Tuning a nanobody against YhbY

The target is YhbY from Bacillota, an RNA-binding protein involved in ribosome assembly. The nanobody's site is a surface of helices and neighbouring loops, where acidic side chains lie among hydrophobic ones.

Target sequence: MYESKLRSKQRATLRGVAMKLDPILHIGKGGVIDTVIKQADDVLTARELIKVKVLENCEYDSREVANILSDTLQCEVIQVIGSRIVLYRRNPEKGQYDDYL

Starting nanobody: EVQLVESGGGLVQPGRSLTLSCAASGFTSSYKLMGWYRQAPGKQRELVALIYDDYKRYADSVKGRFTISRDNAKNSIYLQMNSLRPEDTALYYCAKYEAKRFGGKERFYDYWGQGTQVTVSS

In silico complex, binder last:
Amino acid sequence: MYESKLRSKQRATLRGVAMKLDPILHIGKGGVIDTVIKQADDVLTARELIKVKVLENCEYDSREVANILSDTLQCEVIQVIGSRIVLYRRNPEKGQYDDYL
Amino acid sequence: EVQLVESGGGLVQPGRSLTLSCAASGFTSSYKLMGWYRQAPGKQRELVALIYDDYKRYADSVKGRFTISRDNAKNSIYLQMNSLRPEDTALYYCAKYEAKRFGGKERFYDYWGQGTQVTVSS
Repeated sequence: MYESKLRSKQRATLRGVAMKLDPILHIGKGGVIDTVIKQADDVLTARELIKVKVLENCEYDSREVANILSDTLQCEVIQVIGSRIVLYRRNPEKGQYDDYL
Repeated sequence: EVQLVESGGGLVQPGRSLTLSCAASGFTSSYKLMGWYRQAPGKQRELVALIYDDYKRYADSVKGRFTISRDNAKNSIYLQMNSLRPEDTALYYCAKYEAKRFGGKERFYDYWGQGTQVTVSS
């Protein structure tokens, strides 16, 4: 349902920036419930580029979690590596990463 | 057999209200994302509203005017459209995104209704 708005070059740049980020959100045994979605929404709005960790006790793998979050939050999936997901969504009031794009 | 059926469209004057309904049947997964999209002639389909349990998200152009809701007992979602404008004229689609397990892997499928026409005109 979400259609990407970023070009390959833009995505590659954001992946590089995201290498330095620590996960701000962990998804575990409860899975992707509406409270987790609300937390992810709030941190995306505040920071625009975030890293999420999917814990071993989560019944969904990282790609599945990334798809759920991308569709629900209408955000870009920049990277999925191991247990980590990088998400991006521009906040028009901030544009923190606009210079990178 | 998965089915989405929209209803409630029509011709209304600017400033008036409509309620759209979408009845879902045949869905078996616990994946809960549903929404409303619209397509005006000559334009691409655009998101109007999404609902995932109690979480709701709206396109900027409809915030404060439209409200999405769900009735789990009827397997239905609704779109309350207030303060309608000519720019809201479009074919409105109900959509459900569903994950199904096949061969031990989850796969994601988009399901769409046939649409219900909303025309806002003097």

Each chain is numbered sequentially, without an antibody numbering scheme. The binder's CDR2 loop lies along the target helix carrying Asp34, Ile37 and Asp41, while CDR1 and CDR3 meet the helix that includes Glu64, Ile68 and Asp71. All structures here are predictions, and the effects on binding are computed from them rather than measured. Each round makes a mutation in the template, meaning the best design so far.

What does D54K do in CDR2, where the binder's Asp54 sits near the similarly charged target Asp34?

Result: Predicted affinity rises, and D54K enters the template. Lys54 only grazes Asp34, and the binder's Glu106 loses contact with target Tyr60. The gain probably reflects relief of repulsion, since no salt bridge appears.

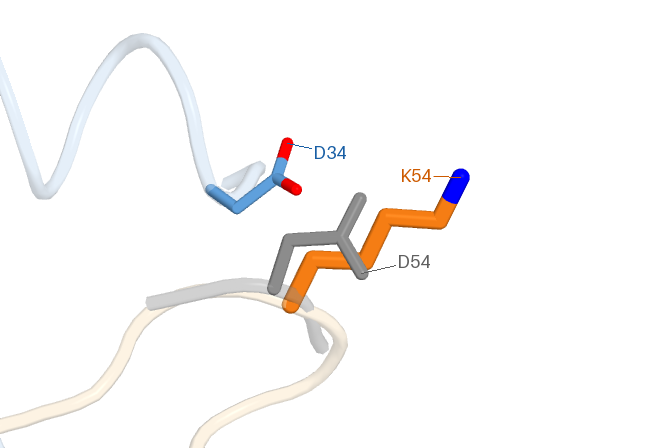
D54K beside target Asp34, with the old side chain gray, the new one orange and the target blue. These views use one predicted model apiece and draw its polar contacts as dashes; only those that persist from model to model count as bonds in the text.

In CDR2, Arg57 forms a salt bridge with target Asp41 and rests against Leu73, but lies near the target's positive Arg89. How does R57Y fare?

Result: It scores far below the template, and the complex cannot be modelled reliably. Losing the salt bridge may cost much more than removing the repulsion saves.

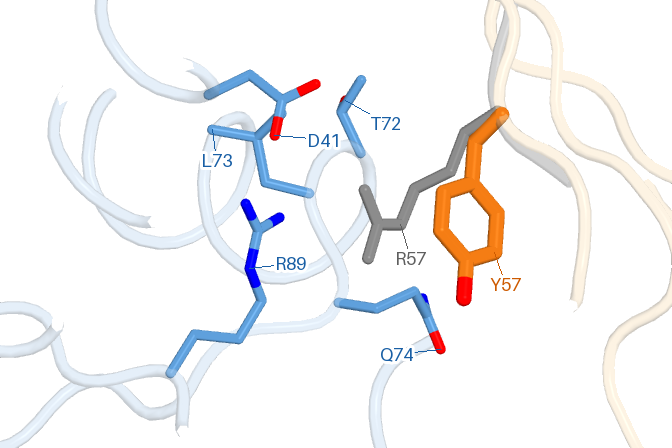
R57Y laid onto the earlier pose, with target Asp41, Leu73 and Arg89.

Tyr97 in CDR3 lies against target Met1 and hydrogen-bonds to its backbone. What happens when Y97Q trades the ring for a flexible amide?

Result: The variant outperforms the template in silico and replaces it. Gln97 still touches Met1 and hydrogen-bonds to target Asn67 and Asp71, although the binder's Tyr55 leaves target Leu73. An amide can both donate and accept hydrogen bonds, which likely suits this polar patch.

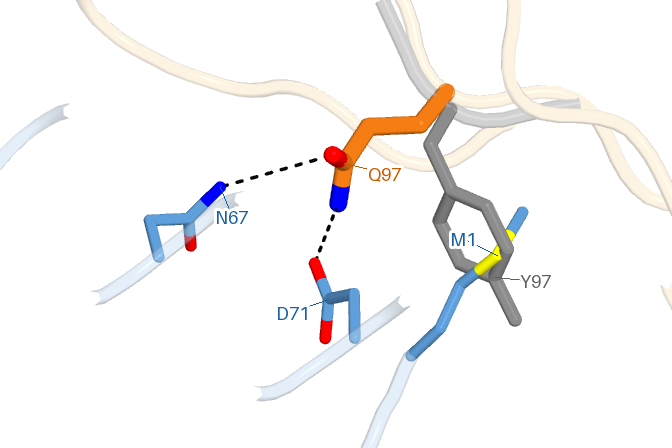
Y97Q with target Met1, Asn67 and Asp71.

Leu50 in CDR2 sits against target Thr72 and Gln74. What comes of putting a larger, aromatic side chain there with L50Y?

Result: The predicted effect is strongly negative, so leucine stays. No dependable binding arrangement emerges, perhaps because the ring crowds the target.

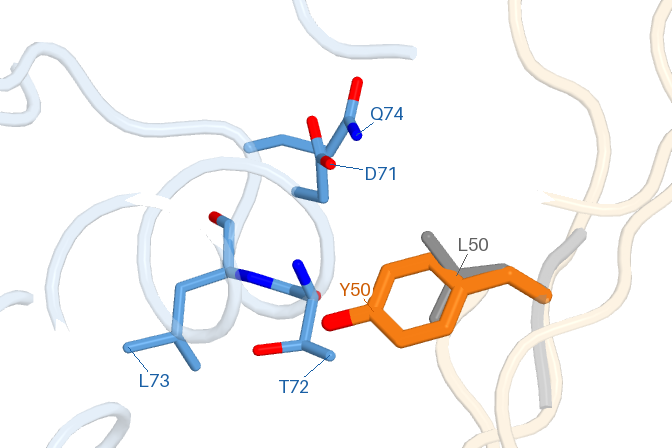
L50Y overlaid on the earlier pose, near target Thr72 and Gln74.

The binder's Asp53, also in CDR2, touches target Asp34 despite their shared negative charge. How does the small, neutral serine of D53S compare?

Result: Predicted affinity falls sharply, and the template is unchanged. Ser53 hardly reaches Asp34. The binder's Tyr52 loses target Thr72, while its Tyr55 gives up Lys38 and gains Leu73. Aspartate may help position the loop in a way that outweighs the repulsion.

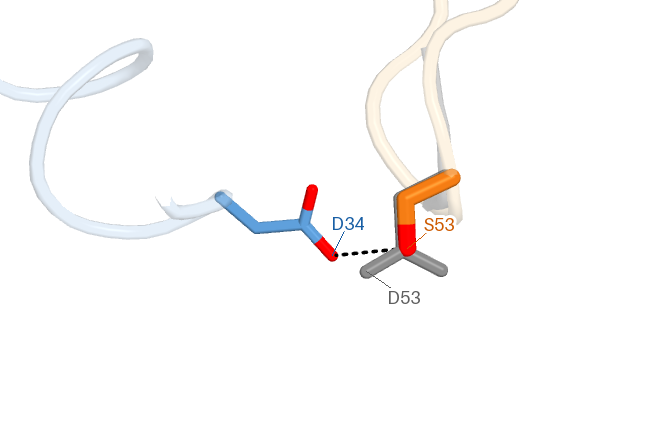
D53S beside target Asp34.

What about L50F, which gives the leucine's place against target Thr72 and Gln74 to a ring without a hydroxyl?

Result: It underperforms badly in silico, yields no trustworthy complex and is dropped. With tyrosine and phenylalanine faring alike, ring size or shape is a likelier problem than polarity.

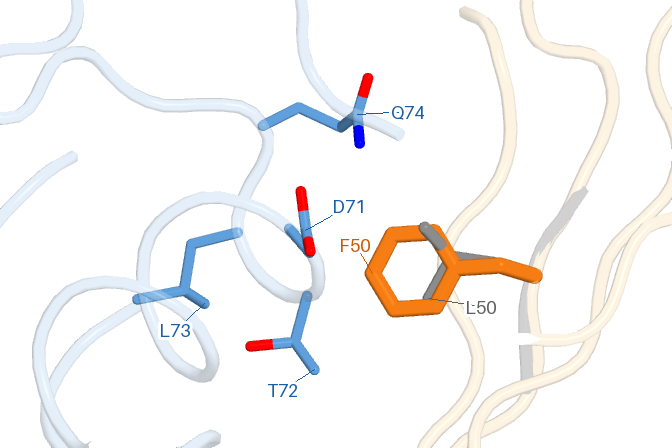
L50F superimposed on the earlier pose, near target Thr72 and Gln74.

Leu33 in CDR1 contacts target Met1 and Asp71. What follows when L33R brings a long, positive side chain to this spot?

Result: The mutation is expected to hurt greatly and is not kept. The binder's placement becomes uncertain. Arginine could in principle pair with Asp71, but it may not fit the space that leucine fills.

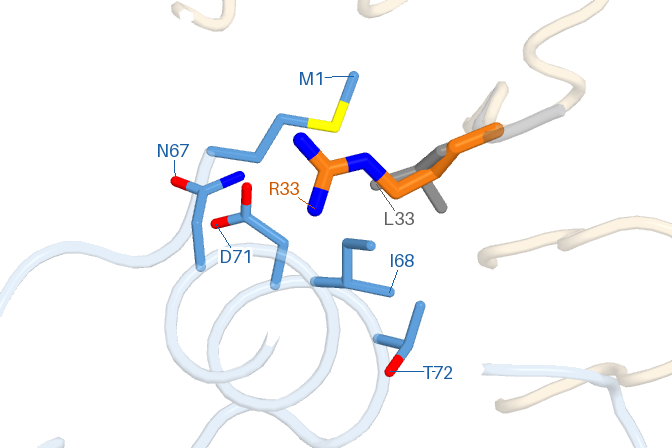
L33R laid onto the earlier pose, with target Met1, Asp71 and Thr72.

D53N keeps roughly the shape of the binder's Asp53, which touches target Asp34, while removing its charge. Which way does the prediction move?

Result: The variant scores below the template and is set aside. Asn53 hydrogen-bonds to Asp34, but the binder's Tyr55 exchanges target Asp34 and Lys38 for Leu73. Binder Leu50 also loses Thr72, and binder Asp110 comes near the target's negative Asp71. These shifts seem to outweigh the new bond.

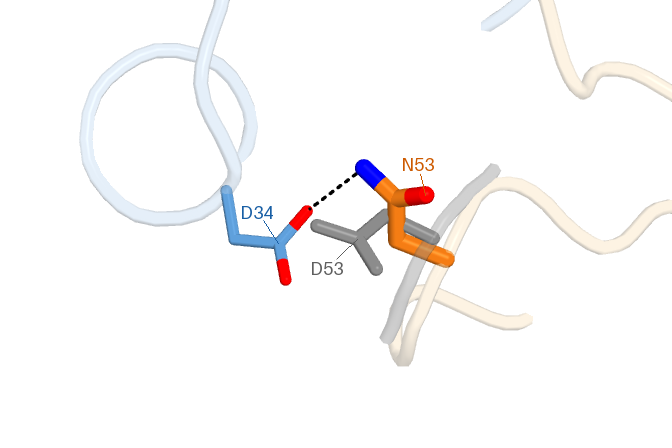
D53N beside target Asp34.

Lys96 in CDR3 only brushes target Met1. What is the effect of making it hydrophobic with K96F?

Result: Predicted affinity falls steeply, leaving no reliable model of the complex, and lysine stays. Its faint contact does not explain this, though it might support the shape of CDR3.

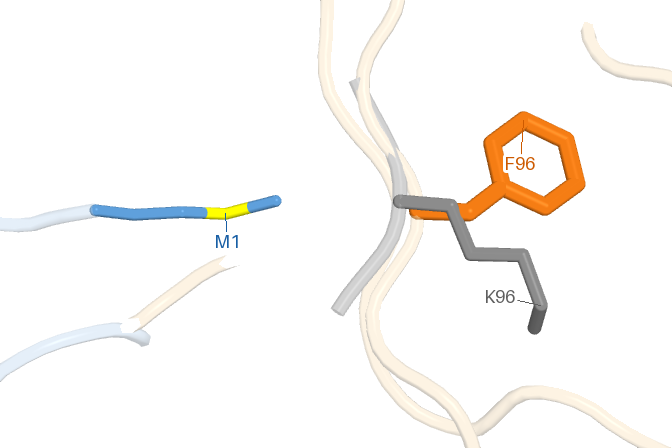
K96F overlaid on the earlier pose, near target Met1.

Glu106 in CDR3 lies against target Tyr60 and the like-charged Glu64, with a backbone hydrogen bond to the latter. How does E106N fare?

Result: The predicted effect is positive, and E106N joins D54K and Y97Q in the template. Asn106 keeps those contacts and adds a side-chain hydrogen bond to Glu64. Turning repulsion into bonding probably outweighs the losses elsewhere: binder Leu33 leaves Asp71, and binder Arg101 loses its salt bridge with Glu64.

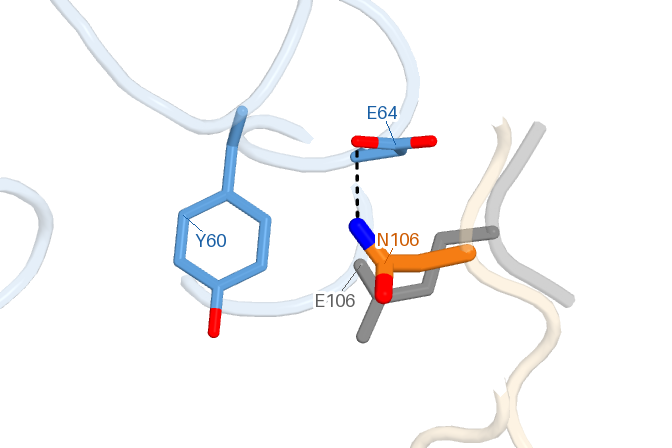
E106N with target Tyr60 and Glu64.

The binder's Arg57 still pairs with target Asp41, touches Leu73 and sits near Arg89. What does reversing its charge with R57D do?

Result: It underperforms by a wide margin in silico, with no credible placement on the target, so arginine remains. Aspartate might suit Arg89 but would be expected to repel Asp41. As with R57Y, losing the salt bridge is a plausible cause.

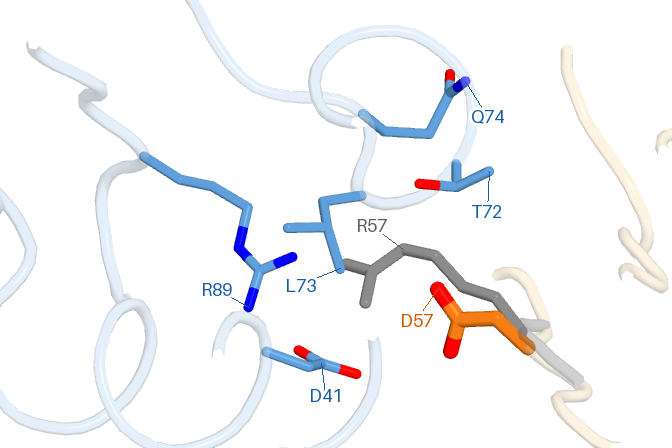
R57D superimposed on the earlier pose, with target Asp41, Leu73 and Arg89.

Phe108 in CDR3 rests on target Glu64, Asn67 and Ile68. What changes when F108Y adds a hydroxyl?

Result: The variant scores far below the template and is discarded. Tyr108 retains only Glu64, binder Lys105 loses its salt bridge with Asp61, and binder Asn106 leaves Tyr60. The binder's Leu33 and Tyr55 regain Asp71 and Leu73, respectively. The hydroxyl may push the ring out of its seat and disturb the loop.

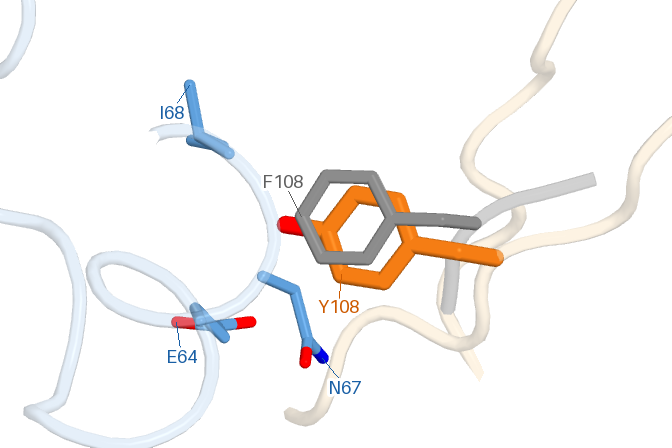
F108Y with target Glu64, Asn67 and Ile68.

In the template that now carries Asn106, the binder's Leu50 contacts target Thr72. How does L50Y behave in this setting?

Result: Again the predicted effect is strongly negative, the complex is uncertain and leucine is retained. The change in CDR3 apparently makes no room for a ring here.

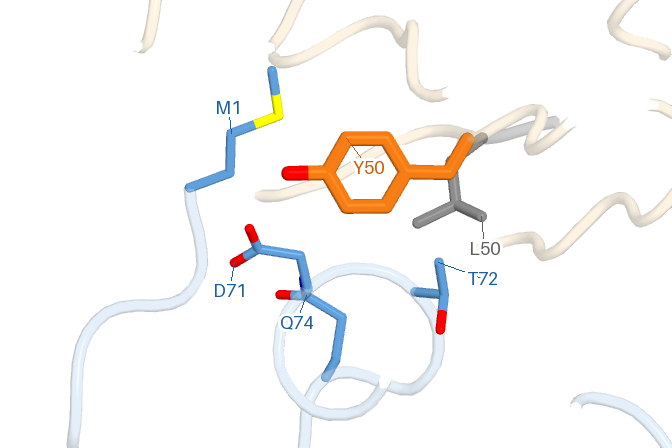
L50Y with target Met1, Asp71, Thr72 and Gln74.

Tyr31 in CDR1 leans on target Ile68. What happens when Y31F removes its hydroxyl?

Result: Predicted affinity is about the same, and the template keeps tyrosine. Phe31 still meets Ile68, while binder Leu33 gains Asp71 and binder Tyr55 gains Thr72 and Leu73. The ring appears sufficient at this position, and the extra contacts bring no clear benefit.

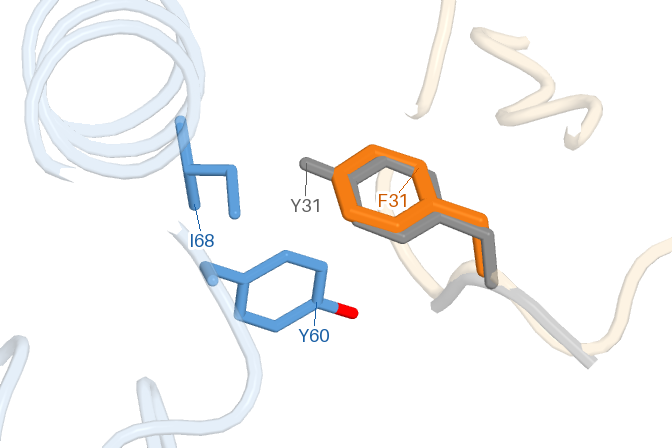
Y31F with target Tyr60 and Ile68.

Tyr55 in CDR2 lies along target Asp34, Ile37, Lys38 and Asp41, hydrogen-bonding to Asp41. What does the same exchange, Y55F, do here?

Result: It is expected to hurt and is not carried forward. Phe55 keeps the packing and adds Leu73 but cannot form the hydrogen bond, which suggests that this hydroxyl contributes through Asp41.

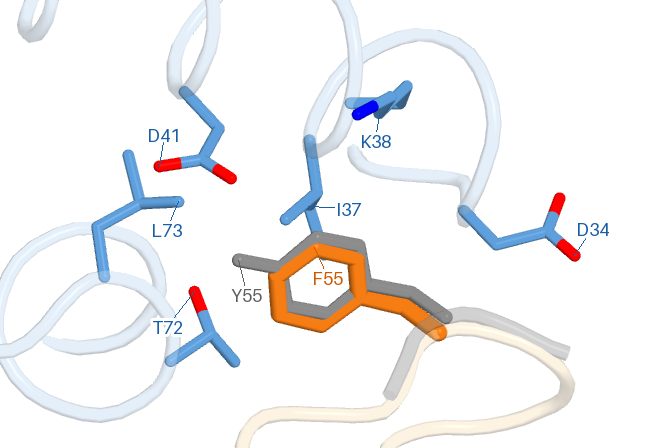
Y55F with target Asp34, Ile37, Lys38, Asp41 and Leu73.

How does D53H fare, placing an imidazole ring where the binder's Asp53 meets target Asp34?

Result: Predicted affinity falls, and aspartate stays. His53 makes only marginal contact with Asp34. Binder Tyr55 trades Asp34 and Lys38 for Thr72 and Leu73, while the binder's Asn106 loses Tyr60 and its Leu33 gains Asp71. Every replacement tried at position 53 separates Tyr55 from Lys38, consistent with aspartate helping to position CDR2.

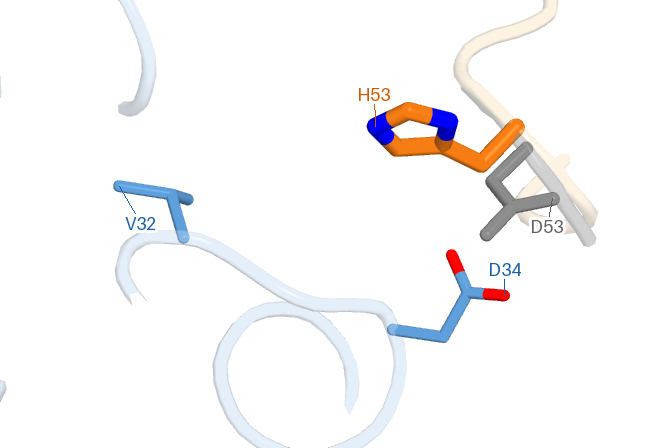
D53H with target Val32 and Asp34.

The best design is D54K/Y97Q/E106N, which scores far above the starting nanobody and has a confidently predicted interface.

Final nanobody: EVQLVESGGGLVQPGRSLTLSCAASGFTSSYKLMGWYRQAPGKQRELVALIYDKYKRYADSVKGRFTISRDNAKNSIYLQMNSLRPEDTALYYCAKQEAKRFGGKNRFYDYWGQGTQVTVSS

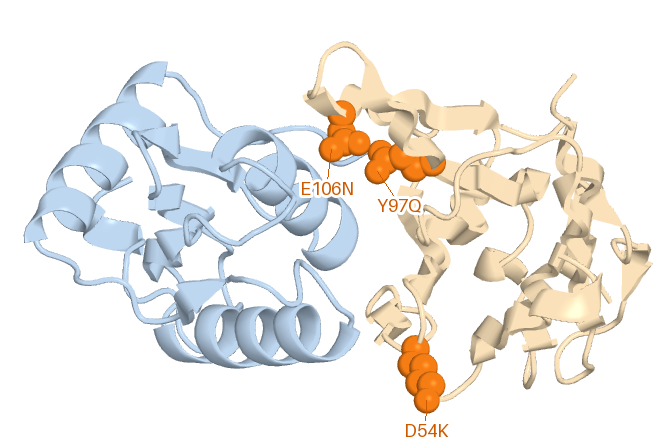
The final complex, with YhbY pale blue, the nanobody pale orange and the D54K/Y97Q/E106N side chains as orange spheres.

Against this target, the predictions favor a binder that meets the acidic side chains with hydrogen-bond donors or positive charge. In CDR3, that means neutral amides, with Gln97 facing target Asp71 and Asn106 facing Glu64, while Lys105 pairs with Asp61. In CDR2, it means lysine rather than aspartate at 54, and both the Tyr55 hydroxyl and the Arg57 charge directed at target Asp41.

For packing, the predictions favor leucine at binder positions 33 and 50 against target Thr72, phenylalanine at 108 against Ile68 and its neighbours, and either tyrosine or phenylalanine at 31. The binder's Tyr52 also spans target Ile37, Ile68 and Thr72 and bonds to the backbone of Val32, although no round tests it.

The changes they disfavor are aromatic rings at 50, arginine at 33, a hydroxyl at 108, phenylalanine at 55 or 96, and tyrosine or aspartate at 57. They also prefer Asp53 to serine, asparagine or histidine despite its closeness to target Asp34, so each apparent charge clash needs testing on its own.